# A nanobody against a MerR family regulator

The starting design is a 118-residue nanobody, modelled with all three CDR loops and part of its framework against a MerR family transcriptional regulator from Propionibacteriaceae. All structures here are computed, and so is every verdict on whether a change strengthens, weakens or preserves binding; nothing is measured.

Target sequence: MASTLGIDMGDKVKADVSNATATMTIGRLAEATGASARSLRHYEANGLISAERDSSDYRRYRTGTIERVQRIRRLLGAGFNLAEVAILLPCMDEDPERIDICPQVAGVVHEKLDALLSQSRELAQQRDQIRALIA

Starting nanobody: EVQLVESGGGLVQPGGSLRLSCAASDYISSFFLMGWYRQAPGKGREFVAAIIITGDTAYADSVKGRFTISRDNSKNTVYLQMNSLRAEDTAVYYCAARRTVYSAYYYWGQGTQVTVSS

Numbering runs sequentially along each chain rather than following an antibody scheme. The target's helical stretch from Ala83 to Pro90 lies at the center of the site, meeting the nanobody's Phe32 and Leu33 in CDR1, Ile52 and Ala58 in CDR2, and Arg98 in CDR3. To one side, Val101 and Tyr102 of CDR3 cover the target loop from Gly47 to Ser50. To the other, framework residues Tyr37, Phe47 and Asp61 reach the target's Gln104, Val108 and Glu111.

Each design is compared with the parent, meaning the best design so far. Replacements always refer to the nanobody.

## CDR2 and CDR3 along the central helix

The first design, T57F + A104D, comes out behind in the prediction. In the parent, Thr57 makes a backbone hydrogen bond to the target's Asn81, and Ala104 grazes the target's Pro90. The new pair yields no reliable pose, so either the bulky ring or the added charge could be responsible.

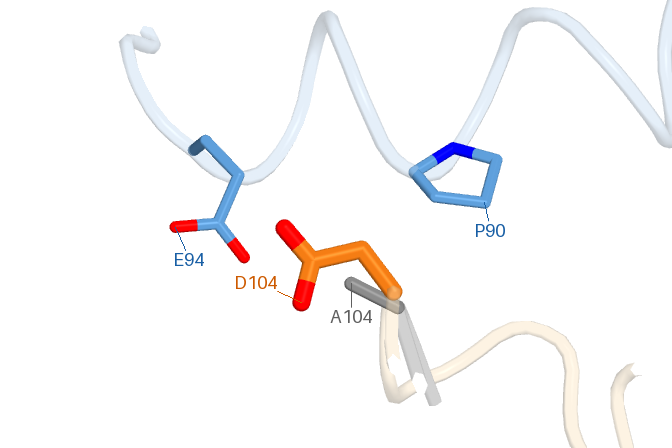
A104D laid onto the parent's pose near target Pro90 and Glu94, with the old side chain gray, the new one orange and target residues blue. The close-ups each come from a single predicted structure, whose polar contacts are dashed; the text follows the consensus of the predictions, so the two can differ.

R98M is predicted to bind more tightly. Arg98 donates a hydrogen bond to the backbone of target Ala86 and rests against Pro90, whereas methionine only brushes both. Nearby, the nanobody's Val101 gains a backbone hydrogen bond to target Gly47 and a contact with Leu89, although Thr54 loses touch with target Asn46. A neutral side chain may suit this nonpolar patch better than a charge that is costly to strip of water. Met98 is carried forward.

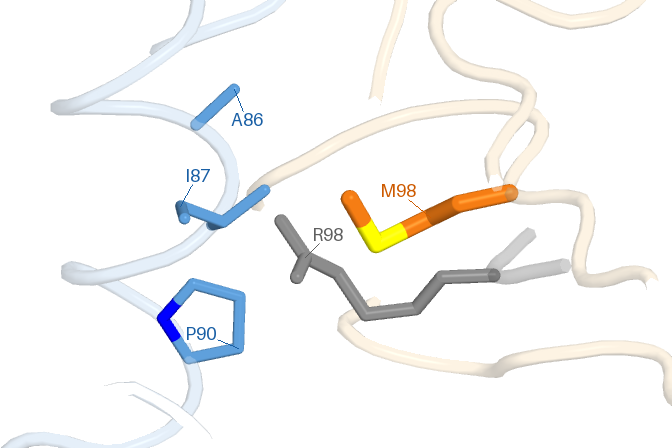
R98M beside target Ala86, Ile87 and Pro90.

With A58V, the prediction falls far behind. Ala58 sits against the target's Ala83 and Glu84, and with valine the complex no longer settles into a credible arrangement. The fit here may be too exact for a branched side chain.

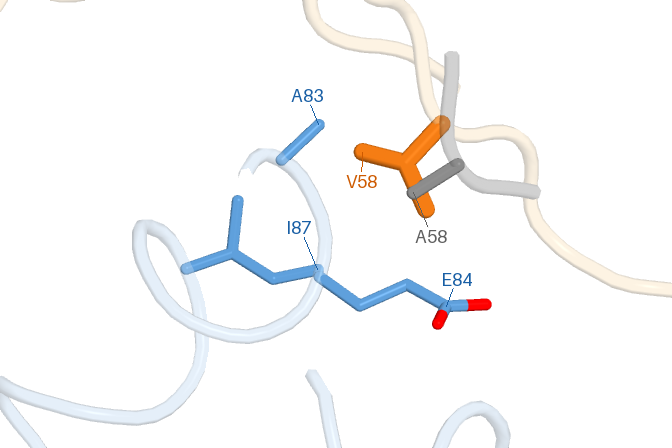
A58V with target Ala83, Glu84 and Ile87.

Next door, T57I is predicted to bind more weakly. The bond to target Asn81 survives, as it can when the main chain makes it, and the contacts leave the loss unexplained.

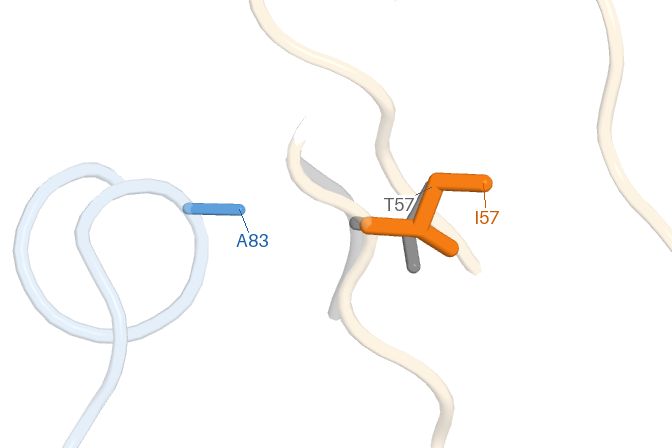
T57I near target Ala83.

D56E leaves predicted binding about where it is. Aspartate skims the target's Leu82 and Ala83, and glutamate adds only a faint touch on Asn81. The longer acid apparently finds nothing to grip, and the parent stays.

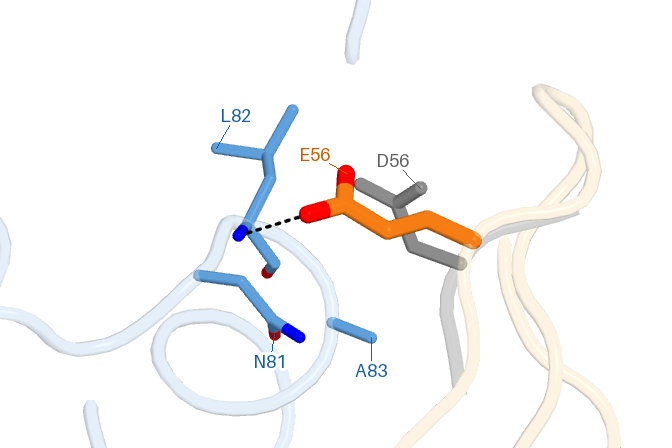
D56E alongside target Asn81, Leu82 and Ala83.

The combination T57I + A104L comes out far behind in the prediction. No dependable pose remains to show Thr57's former bond to target Asn81 or Ala104's contact with target Pro90. Since T57I alone is less damaging in the same parent, leucine probably adds to the trouble, perhaps by crowding the proline.

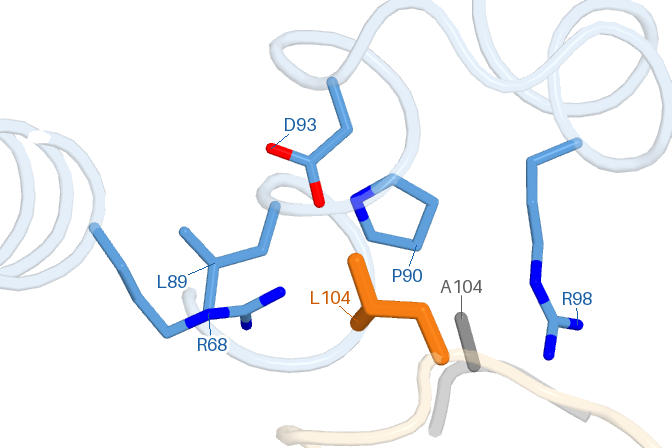
A104L among the target's Arg68, Leu89, Pro90, Asp93 and Arg98.

Much weaker binding is predicted for L33P + A58N. The parent's Leu33 lies against target Ala86 and its Ala58 against Ala83 and Glu84, but the new design cannot be placed with confidence. Proline could distort the backbone, and asparagine brings a larger, polar group to a close contact; their effects cannot be separated.

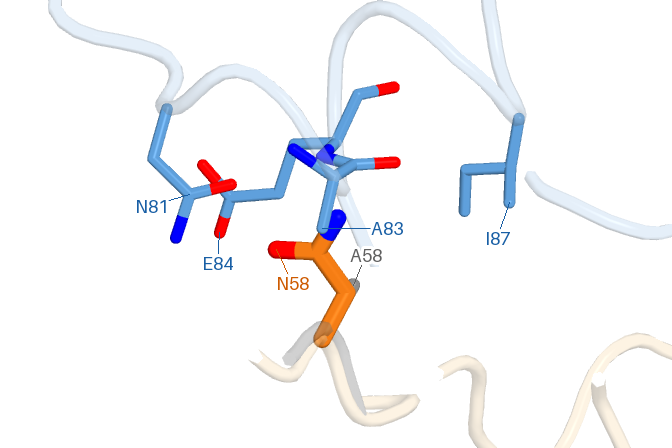
A58N superimposed on the parent's pose, with target Asn81, Ala83, Glu84 and Ile87.

D56S + T100S comes out ahead in the prediction. Neither serine does much directly: position 56 keeps only a light touch on target Ala83, and position 100 gives up its slight contact with target Gly47. Elsewhere, Phe32 gains the target's Gly47 and Leu48 and Ile52 gains Asn46, while Val101 loses its bond to Gly47 and its contact with Ala86. Smaller side chains may let the loops settle differently, though neither replacement can take the credit alone. Both join the parent.

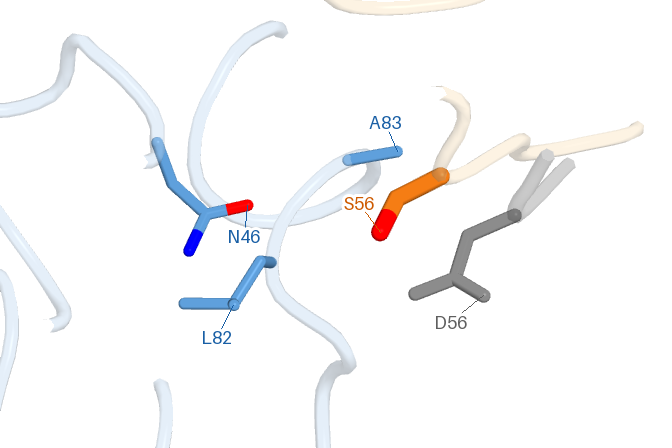
D56S with target Asn46, Leu82 and Ala83.

For S56D + A104P, the prediction is weaker binding. The restored aspartate again skims target Leu82 and Ala83, proline meets target Pro90 as alanine does, and Ile52 loses target Asn46. The returning charge or a stiffer CDR3 could account for the decline.

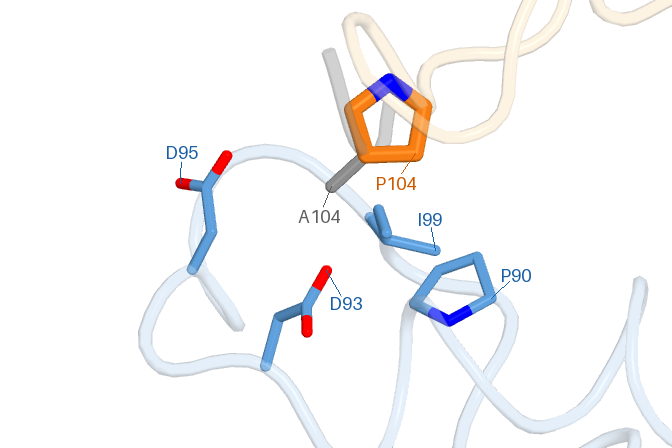
A104P near target Pro90, Asp93, Asp95 and Ile99.

## CDR1, its neighbors and the target's Gly47 loop

L33I + Y102L also comes out behind in the prediction. Isoleucine preserves the contact with target Ala86. Leu102 still reaches the target's Ile49, Ser50 and Arg68, but lacks tyrosine's hydrogen bond to the Ser50 backbone, and Phe32 loses target Leu48 and Ala86. The missing bond is a plausible cause, although L33I may contribute.

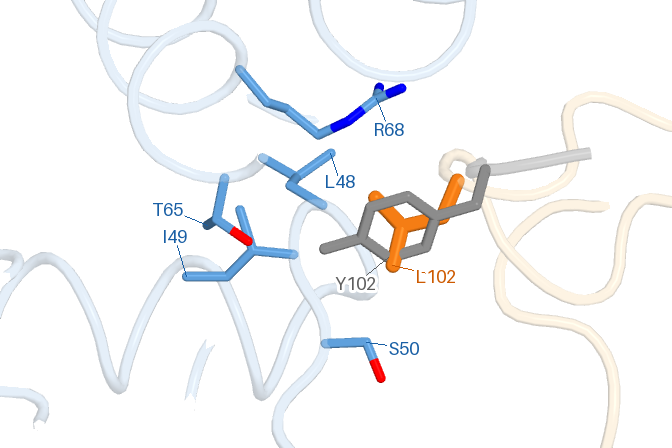
Y102L facing target Leu48, Ile49, Ser50, Thr65 and Arg68.

Tighter binding is predicted for F32L. Phenylalanine spreads across the target's Asn46, Gly47, Leu48 and Ala86, while leucine holds only Gly47. Yet the nanobody's Leu33 and Ala50 now reach target Ile87, and Val101 regains Ala86, at the cost of Phe47's contact with target Val105 and some of Tyr102's with Ser50. Removing the ring seems to let neighboring residues close in on the central helix. This design becomes the parent.

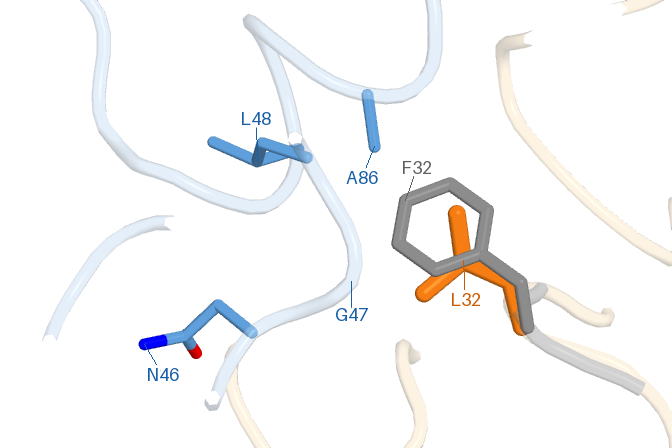
F32L with target Asn46, Gly47, Leu48 and Ala86.

L33W comes out roughly level in the prediction. Tryptophan covers target Ala86 and Ile87 just as leucine does. Around it, gains and losses appear to cancel: Tyr37 gains a hydrogen bond to the backbone of target Gln104, for instance, while Phe47 loses one. Leu33 stays.

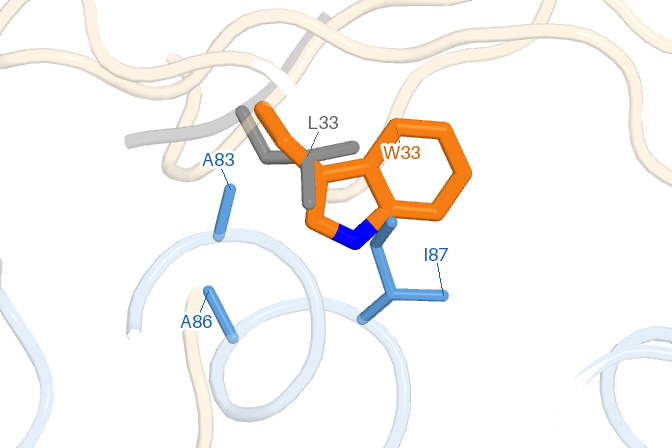
L33W against target Ala83, Ala86 and Ile87.

## CDR1 and CDR2 around the target's Gly47 and Ala83

L32S + S56R is predicted to bind far more weakly. In the parent, Leu32 rests on target Gly47, and Ser56 now forms a hydrogen bond to the backbone of target Ala83. Replacing both leaves no convincing pose, perhaps through lost nonpolar contact, the long charged arginine, or both.

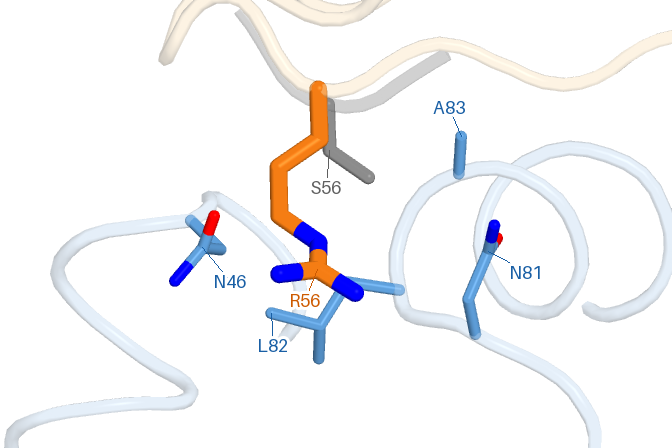
S56R laid onto the parent's pose, near target Asn46, Asn81, Leu82 and Ala83.

The prediction puts A58G far behind as well, again without a trustworthy pose. Glycine removes the methyl group that meets target Ala83 and Glu84, and it loosens the backbone. Taken with the valine result, this suggests a spot that needs filling but has little room to spare.

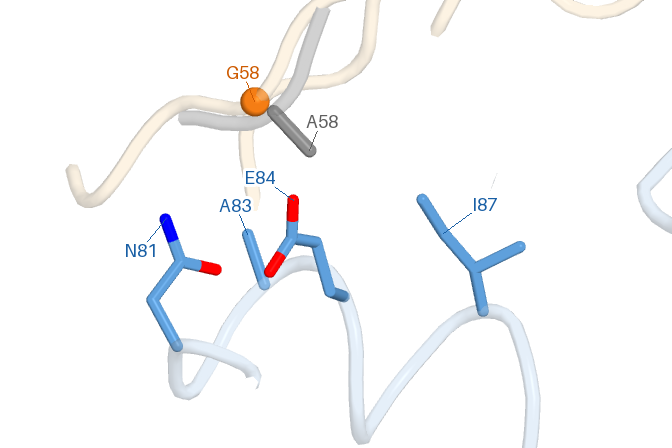
A58G superimposed on the parent's pose, with target Asn81, Ala83, Glu84 and Ile87.

T57V makes little difference to predicted binding, so threonine stays. The backbone bond to target Asn81 persists. Valine is close to threonine in shape, while the less successful isoleucine is larger, which suggests that size matters more here than the hydroxyl.

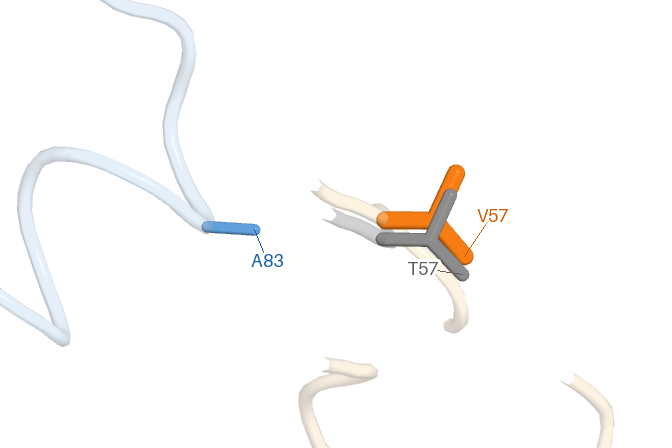
T57V near target Ala83.

## The whole interface

The best design carries F32L + D56S + R98M + T100S. It comes out far ahead of the starting nanobody in the prediction, with moderate confidence in the modelled interface.

Final nanobody: EVQLVESGGGLVQPGGSLRLSCAASDYISSFLLMGWYRQAPGKGREFVAAIIITGSTAYADSVKGRFTISRDNSKNTVYLQMNSLRAEDTAVYYCAAMRSVYSAYYYWGQGTQVTVSS

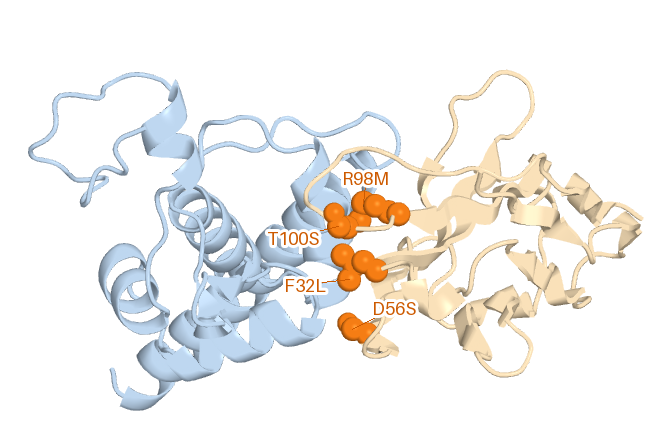
The final complex, with the target pale blue, the nanobody pale orange and side chains that differ from the start as orange spheres.

The predictions favor a close, mostly nonpolar fit along the target's helix from Ala83 to Pro90. On the nanobody, that means alanine at 58, leucine or tryptophan at 33, and methionine rather than arginine at 98. Leucine is preferred to phenylalanine at 32, opposite target Gly47, and threonine or valine suits 57, whose backbone bonds to target Asn81.

With less certainty, because the evidence comes from paired replacements, they favor serines at 56 and 100, alanine at 104, and a tyrosine at 102 that can bond to the backbone of target Ser50. Ile52, Val101 and the framework residues Tyr37, Phe47 and Asp61 also carry the modelled interface, but alternatives there are untested.

The clearest things to avoid are enlarging or shrinking Ala58 and going beyond valine's size at 57. Against this target, a side chain that lets its neighbors fit can be predicted to do better than one that makes more contacts itself.